The target is a NifU family protein of the SUF system for iron-sulfur cluster assembly, from the Terrabacteria group. The site in question combines helix and loop residues near the start of its sequence with an acidic helical patch and adjoining loop farther along.

Target sequence: MSMDYREYILDHYRDPRNYGELENPTIHAEDSNPLCGDQLSMDLLVEGDRVKEVRFKGRGCAISQASASMLTEMIEGKTVQEVVKLGKDDVLEALGISISPARTKCAFLGLRVLHRSLVMAGLERQPAGDDEDER

The binder is an antibody Fv, starting as: VH: QITLKESGPTLVKPTQTLTLTCSFSGFSDSIDGVSVGWIRQPPGKALEWLALIRRYGPPAHTTSLKTRLTISKDTSKNQVVLTMTNMDPVDTATYYCARALIFHGTGSVNMDIWGQGTTVTVSS VL: ELVLTQPPSVSAAPGQKVTISCSGSSSKAGEFYISWYQQLPGTAPKLLIYDNNKRPSGIPDRFSGSKSGTSATLGITGLQTGDEADYYCGTYLQIEPLYVFGGGTELTVL

Computed backbone of the complex, before any changes:
């Protein structure tokens, strides 16, 4: 596949992976970005210590939807211990391009929904000093 | 401490396919968390970047060779594999693999740990 | 397509300072971050400078980098005979995506 990263992001936007709902999810969480109207929900099926299945639904800009699509691929089949370690750096690496400050909240909406779902389910401790972990 | 080592044939005939592997030692375990570049250097000439496989997203290949190159991870063996089809004597070079550090704030990629290189000669 | 141009060679005496330039062929090169690599004779390259001016752990501060516009400079002070090597600049293009090396500069210490 010889697409550049703009085409790669658009592919995930137009043909999102793991899109939809789970019939009997272990966890359901959702969130929105009120500034741009992005909305995203996520269903997880957790069995033992693993995320066995994940689905997401949403609407919004290409960055918010594409990053959520990529994130579902990054977590499916992984252990909860692996998933709780995912952070902003992982999402930015998956997107592969620099994100302007104006799109920062778009890029991380899926990540925020994921961690909220794990905290709500008691699988992750509530993050202290959350999103500023750069230093 | 992380080290990288290239392995593969040192002599290849024209038209054959070259397969090189990059093996990791000295870190906790899975190459899923590692980005790797391949670079070559013909004798007496400059470095030429060939390909990059990142932790996430599609691999990248140098434009002039992208139809001949495949880069992939073999997680079960903790290896990165470079395949280059239709070898020609001009492809004679030392081939390096290197760990690529990706800095999300700047978007930069920097090859911070290099293997020792493996010399591949393409001759009849 | 971005080309990074370096002088083919530079030289200076032990104890002196030398600079090696790396010029981008496109105005977009002003937006990119430059790394520098040292390749001692018969060895693999070693990362010397990243993100224009930062040194990895273990690189002495007599190696420095700077960037202005589309041109970057590696500075080496207090030259030692062990600094004789080839020096390469490089940069990553996010969109394509591609990595690009300069043509290299041979440093001779007289």
């Amino acid at each position: 596949m010889s697409m550049d990263y703009r085409e790669y992001i658009l592919d995930h936007y137009r043909d999102p992976r793991n899109y939809g709902e789970l019939e009997n999810p272990t966890i359901h969480a959702e969130d929105s970005n009120p500034l741009c109207g992005d909305q995203l929900s996520m269903d997880l099926l957790v069995e033992g210590d693993r995320v066995k299945e994940v689905r997401f639904k949403g609407r919004g800009c290409a960055i918010s939807q594409a990053s959520a699509s990529m994130l579902t691929e990054m977590i499916e089949g992984k252990t909860v211990q692996e998933v709780v370690k995912l952070g902003k750096d992982d999402v930015l690496e998956a997107l592969g391009i620099s994100i302007s400050p104006a799109r920062t909240k778009c890029a991380f909406l899926g990540l925020r929904v994921l961690h909220r779902s794990l905290v709500m389910a008691g699988l992750e401790r509530q993050p202290a000093g959350d999103d500023e972990d750069e230093r | 401490q992380i080290t990288l080592k290239e392995s593969g044939p040192t002599l290849v005939k024209p038209t054959q396919t070259l397969t090189l592997t990059c093996s990791f030692s000295g870190f906790s375990d899975s190459i899923d968390g590692v980005s790797v570049g391949w670079i070559r250097q013909p004798p007496g000439k400059a470095l030429e970047w060939l390909a990059l496989i990142r932790r996430y997203g599609p691999p990248a290949h140098t434009t002039s060779l992208k139809t001949r190159l495949t880069i992939s991870k073999d997680t079960s063996k903790n290896q990165v594999v470079l395949t280059m089809t239709n070898m020609d004597p001009v492809d004679t070079a030392t081939y390096y693999c290197a760990r690529a550090l990706i800095f999300h704030g700047t978007g930069s990629v920097n090859m911070d740990i290099w293997g020792q290189g493996t010399t591949v000669t393409v001759s009849s | 397509e971005l080309v990074l141009t370096q002088p083919p060679s530079v030289s200076a005496a032990p104890g002196q300072k030398v600079t090696i330039s790396c010029s981008g062929s496109s105005s977009k090169a002003g937006e990119f971050y430059i790394s520098w690599y040292q390749q001692l004779p018969g060895t693999a390259p070693k990362l010397l400078i990243y993100d224009n001016n930062k040194r990895p752990s273990g690189i002495p501060d007599r190696f420095s980098g700077s960037k202005s516009g589309t041109s970057a400079t590696l500075g080496i002070t207090g030259l030692q005979t062990g600094d004789e090597a080839d020096y390469y600049c490089g940069t990553y293009l996010q969109i394509e995506p591609l990595y690009v090396f300069g043509g290299g500069t041979e440093l001779t210490v007289l």

Every structure and binding outcome here comes from computation, and none has been measured. Binder residues carry H: for the heavy chain or L: for the light chain, while target residues have no prefix. Numbering runs sequentially along each chain, without an antibody scheme.

In the starting model, CDR-H2 reaches both the aromatic Y5 and Y8 and the acidic D90 and E93. CDR-H3 meets D89, L92 and E93, and CDR-L3 spans Y5, R6, I97 and S98. Each step mutates the best design so far, called the parent, and is compared with it.

Step 1. What does L:E96P do to the strength of the complex?

Result: It weakens the predicted complex greatly. L:E96, in CDR-L3, only grazes D4, yet the variant cannot be placed confidently on the target. Proline restricts the backbone, which may disturb the hydrogen bond between neighboring L:I95 and the Y5 backbone. The parent stays.

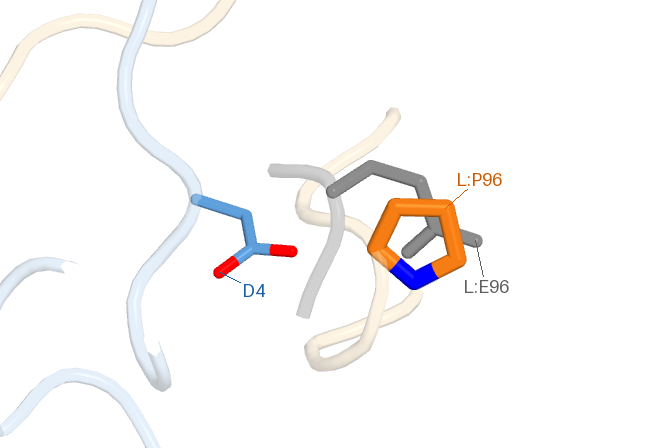
L:E96P beside D4, with the old side chain gray, the new one orange and target residues blue. These views use one predicted model apiece and draw its polar contacts as dashes; the text follows the consensus of the predictions, so the two can differ.

Step 2. True or false: H:R54F with H:T106I strengthens binding to the target?

Result: False; predicted binding gets much weaker. In the parent, H:R54 of CDR-H2 lies against Y5 and hydrogen bonds to it and to the E93 backbone, while H:T106 skims S98. No reliable pose emerges for the variant. Phenylalanine cannot make those hydrogen bonds, a plausible cost, though either mutation could be responsible.

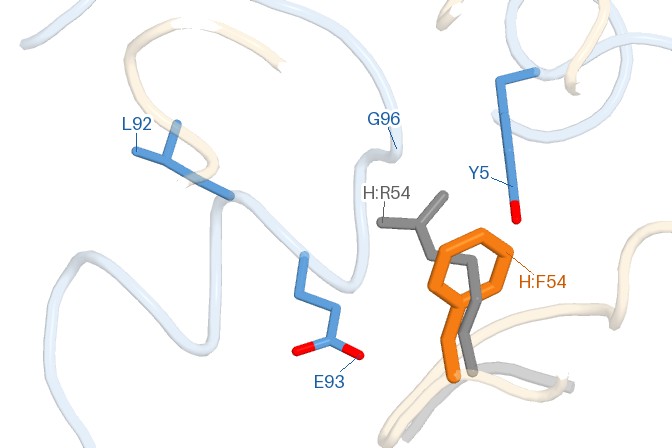
H:R54F with Y5, L92, E93 and G96.

Step 3. Is binding gained or reduced with H:G57M and H:H104I?

Result: Sharply reduced in the prediction, with no dependable bound arrangement. H:G57 sits at the edge of Y5 and Y8, where methionine may not fit. H:H104 rests on D89 and L92 and gives D89 a hydrogen bond that an isoleucine side chain cannot supply. Neither mutation is kept.

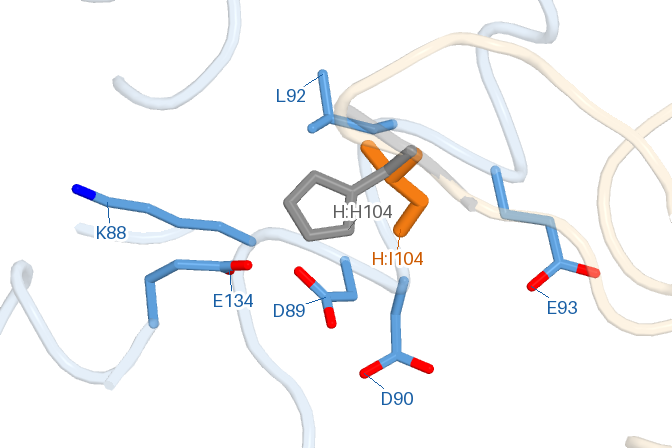
H:H104I laid onto the parent's pose, near D89, L92 and E93.

Step 4. Is the variant with H:R54E and H:G57M likely to gain or lose affinity?

Result: Likely to lose a great deal, and its position on the target becomes uncertain. Glutamate reverses the charge of the arginine that contacts Y5 and E93, so repulsion from the acidic patch is plausible. The methionine, also present in step 3, could contribute too.

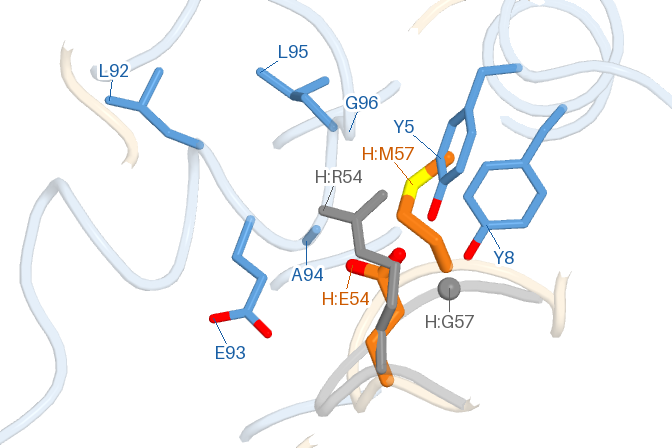
H:R54E and H:G57M laid onto the parent's pose, near Y5, Y8 and E93.

Step 5. Does H:V109Y make this binder stickier to the target?

Result: No, it is predicted to be far less sticky. H:V109 in CDR-H3 has no consistent target contact and the variant has no trustworthy pose, so contacts do not explain this. The larger ring might displace the loop.

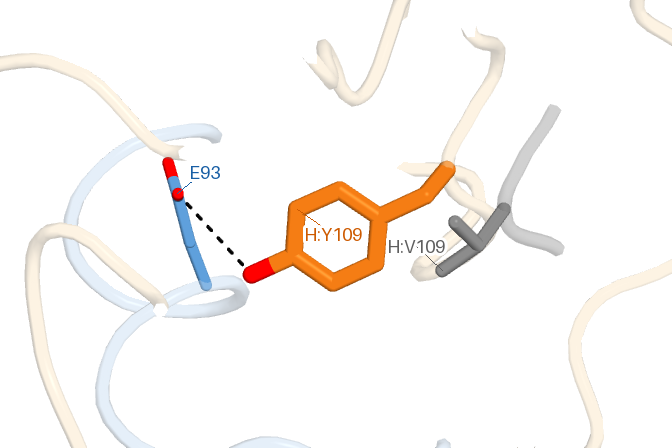
H:V109Y shown with E93.

Step 6. What does H:G107V do to the strength of the complex?

Result: It strengthens the modelled complex. The glycine in CDR-H3 only brushes S98, whereas valine settles against I97. This new hydrophobic contact probably outweighs the loss of a hydrogen bond from L:Q94 to S98. The variant becomes the parent.

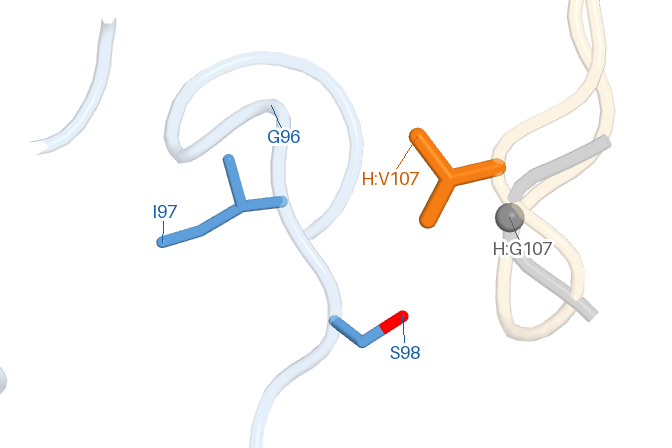
H:G107V beside G96, I97 and S98.

Step 7. True or false: H:H104G with L:I95V strengthens binding to the target?

Result: True, predicted binding improves. H:H104 gives up its packing against D89, L92 and E93, and the backbones of H:G104 and H:G105 now hydrogen bond to D89. L:I95 has side-chain contacts with D4, R6 and I97 plus a backbone bond to Y5, while the smaller valine only skirts D4, Y5 and R6. L:Q94 regains its bond to S98.

Glycine may let CDR-H3 approach the helix differently, but the two effects cannot be separated. Both mutations carry forward.

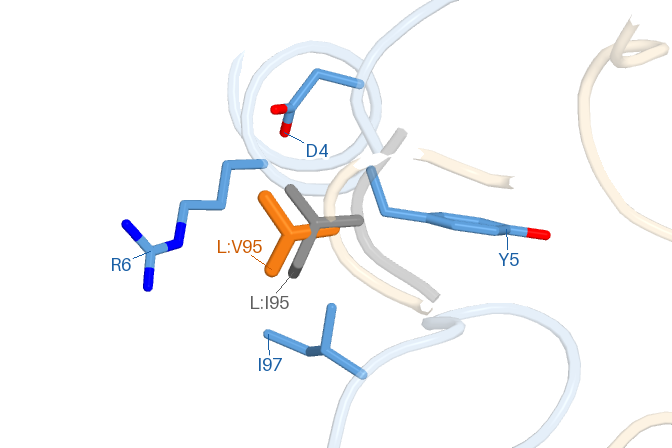
L:I95V among D4, Y5, R6 and I97.

Step 8. Is binding gained or reduced with H:I102L?

Result: Reduced, according to the prediction. Both side chains lie against E93, so the contacts offer no explanation. Isoleucine branches closer to the backbone, which may suit this part of CDR-H3 better. The parent keeps it.

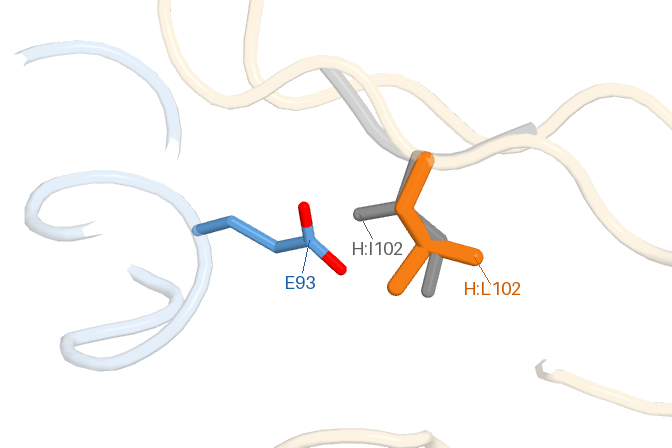
H:I102L next to E93.

Step 9. Is the variant with H:G57W and L:P97V likely to gain or lose affinity?

Result: Likely to lose heavily, with no convincing docked structure. Tryptophan adds a large ring where glycine just reaches Y5 and Y8, and valine replaces a proline resting on M3 and Y5. Crowding in CDR-H2 and a looser CDR-L3 are both possible causes.

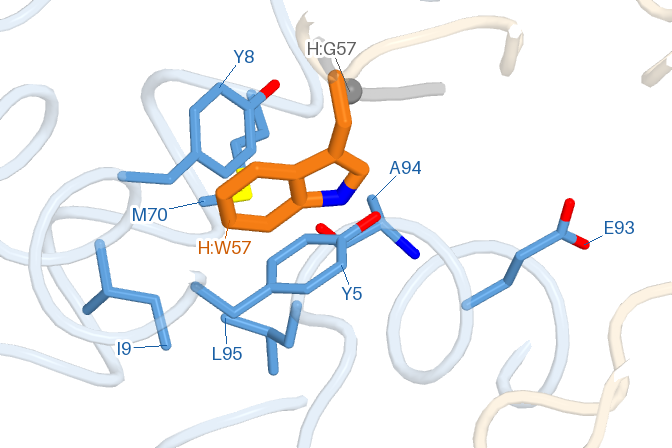
H:G57W laid onto the parent's pose, near Y5, Y8, E93 and A94.

Step 10. Does H:I102L with L:P97V make this binder stickier?

Result: No, much less sticky in the model. Leucine still meets E93, while valine keeps Y5 but loses M3. H:T106 gains contact with E93, but H:V107 leaves I97 and two hydrogen bonds go, from H:G104 to D89 and from L:Q94 to the S98 backbone. The drop exceeds that of H:I102L alone, suggesting that L:P97V adds its own cost.

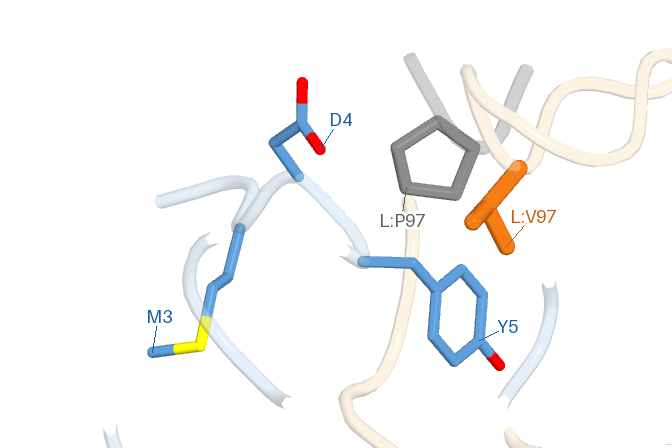
L:P97V with M3, D4 and Y5.

Step 11. What do H:R54I and L:Q94L do to the strength of the complex?

Result: They are predicted to weaken it severely, leaving the binding mode unresolved. In the parent, H:R54 packs and hydrogen bonds with Y5, and L:Q94 touches I97 while bonding to both the side chain and backbone of S98. Neither nonpolar replacement can make side-chain hydrogen bonds, which may explain the loss.

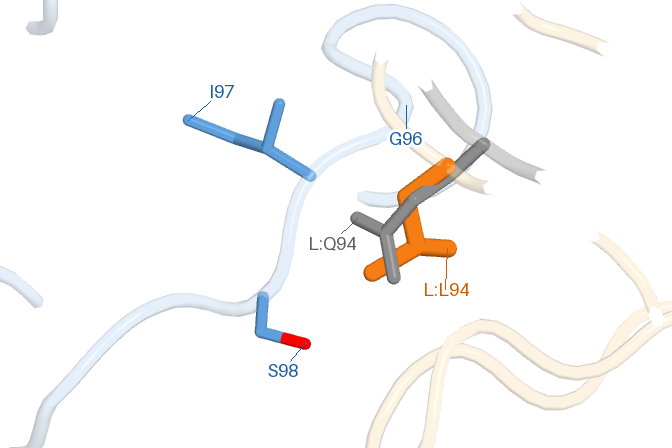
L:Q94L beside G96, I97 and S98.

Step 12. True or false: H:F103N with H:G105I strengthens binding to the target?

Result: True, computed binding improves greatly. H:F103 only grazes D89, and asparagine makes no lasting contact. H:I105 lightly touches L92, and the backbone bonds to D89 from H:G104 and H:G105 both disappear.

These contacts do not account for such a gain. Removing an underused aromatic ring or stiffening a glycine-rich loop might help, but neither is tested alone. Both mutations join the parent.

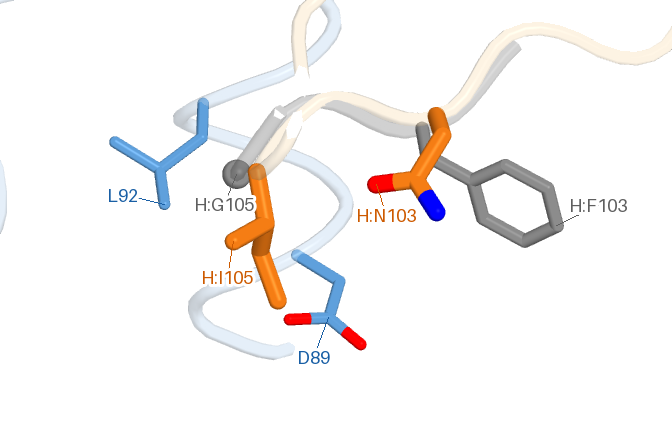
H:G105I and H:F103N with D89 and L92.

Step 13. Is binding gained or reduced with H:P58L and L:V95G?

Result: Greatly reduced in the prediction. Leucine retains the proline's contacts with Y5 and Y8, adding M3 and a backbone bond to Y5, and H:R54 gains hydrogen bonds to Y5 and the E93 backbone. Glycine keeps the valine's backbone bond to Y5 but loses D4 and R6, while L:Q94 loses I97 and the S98 backbone. The heavy-chain gains apparently cannot offset lost light-chain packing or added loop flexibility.

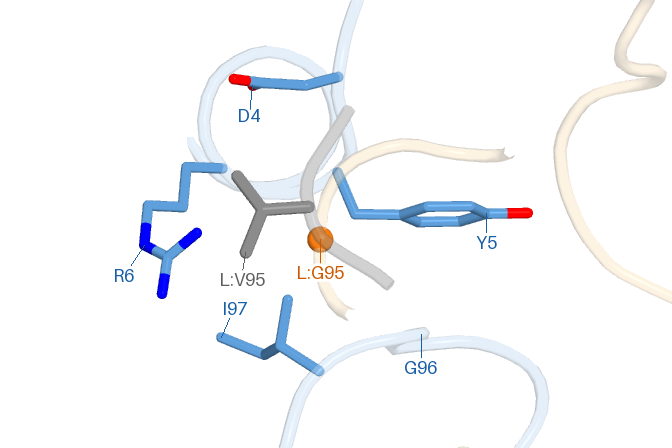
L:V95G among D4, Y5, R6 and I97.

Step 14. Is the variant with L:V95L and L:E96P likely to gain or lose affinity?

Result: Likely to lose a lot. Leucine keeps R6 and reaches I97, but gives up D4 and the backbone bond to Y5. Proline loses the glutamate's faint contacts with M3 and D4, while H:I105 picks up D89. As in step 1, proline may distort CDR-L3, although leucine could share the blame.

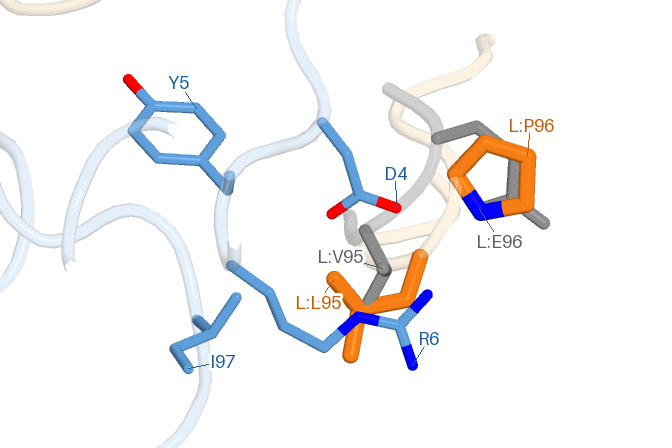
L:V95L and L:E96P with D4, Y5, R6 and I97.

Step 15. Does H:Y56R with H:I105H make this binder stickier?

Result: No, it is expected to be far less sticky. Arginine covers M74, D90, E93 and A94 as tyrosine does, trades the D90 hydrogen bond for a salt bridge, and adds a backbone bond to Y5. Histidine, like isoleucine, only brushes L92, and also skims D89.

Elsewhere, H:R54 bonds to Y5 and L:P97 reaches D4, but H:V107 loses S98 and L:V95 loses D4 and its bond to Y5. The new salt bridge seemingly cannot repay those losses.

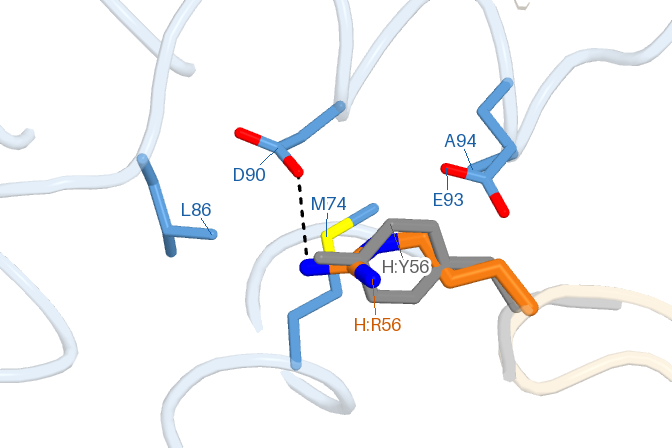
H:Y56R with M74, L86, D90, E93 and A94.

Step 16. What does H:P58V do to the strength of the complex?

Result: It weakens the predicted complex greatly, and no clear pose remains. Proline rests against Y5 and Y8. Since valine is also nonpolar, the ring's shape or its hold on the backbone probably matters, which fits the leucine variant in step 13 too.

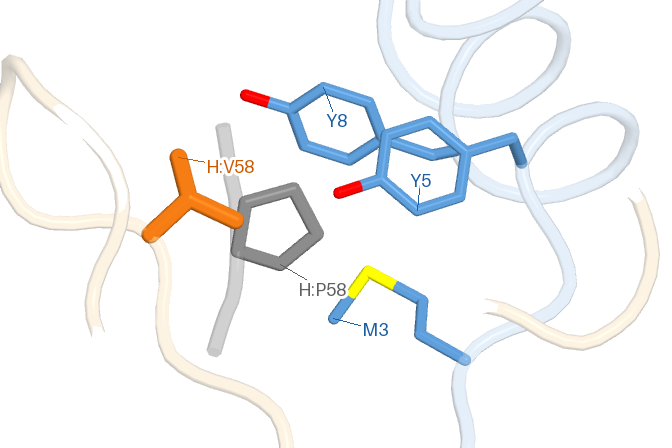
H:P58V near M3, Y5 and Y8.

The best design is the one from step 12, predicted to bind far better than the start. It carries H:F103N, H:H104G, H:G105I, H:G107V and L:I95V.

Final sequence: VH: QITLKESGPTLVKPTQTLTLTCSFSGFSDSIDGVSVGWIRQPPGKALEWLALIRRYGPPAHTTSLKTRLTISKDTSKNQVVLTMTNMDPVDTATYYCARALINGITVSVNMDIWGQGTTVTVSS VL: ELVLTQPPSVSAAPGQKVTISCSGSSSKAGEFYISWYQQLPGTAPKLLIYDNNKRPSGIPDRFSGSKSGTSATLGITGLQTGDEADYYCGTYLQVEPLYVFGGGTELTVL

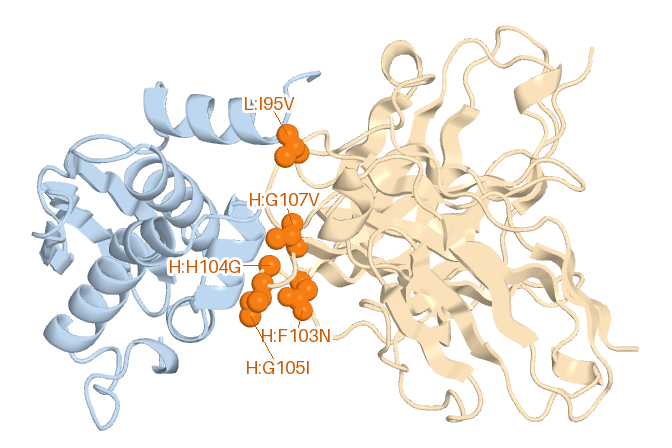
The final complex, with the target pale blue, the binder pale orange and side chains that differ from the start as orange spheres.

So what does this target want from a binder? At the acidic helix, the favored model has a positive H:R55 forming salt bridges with D90 and E93, and an aromatic H:Y56 covering M74 and A94 while hydrogen bonding to D90. H:I102 lies against E93 and does better than leucine. At Y5 and Y8, the predictions favor keeping H:R54, a small H:G57 and the ring of H:P58.

Along I97 and S98, they favor the compact hydrophobic H:V107 alongside the polar L:Q94, while L:V95 packs against D4 and R6 and pairs its backbone with Y5. The changes from H:N103 to H:I105 come in successful pairs, so they are best kept with their partners.

The predictions argue against L:E96P, H:V109Y and replacing H:P58 or, probably, L:P97. Bulk in place of H:G57, acidic or nonpolar replacements for H:R54, and the mutations H:Y56R and L:Q94L also look unfavorable, though each is seen only alongside a second mutation.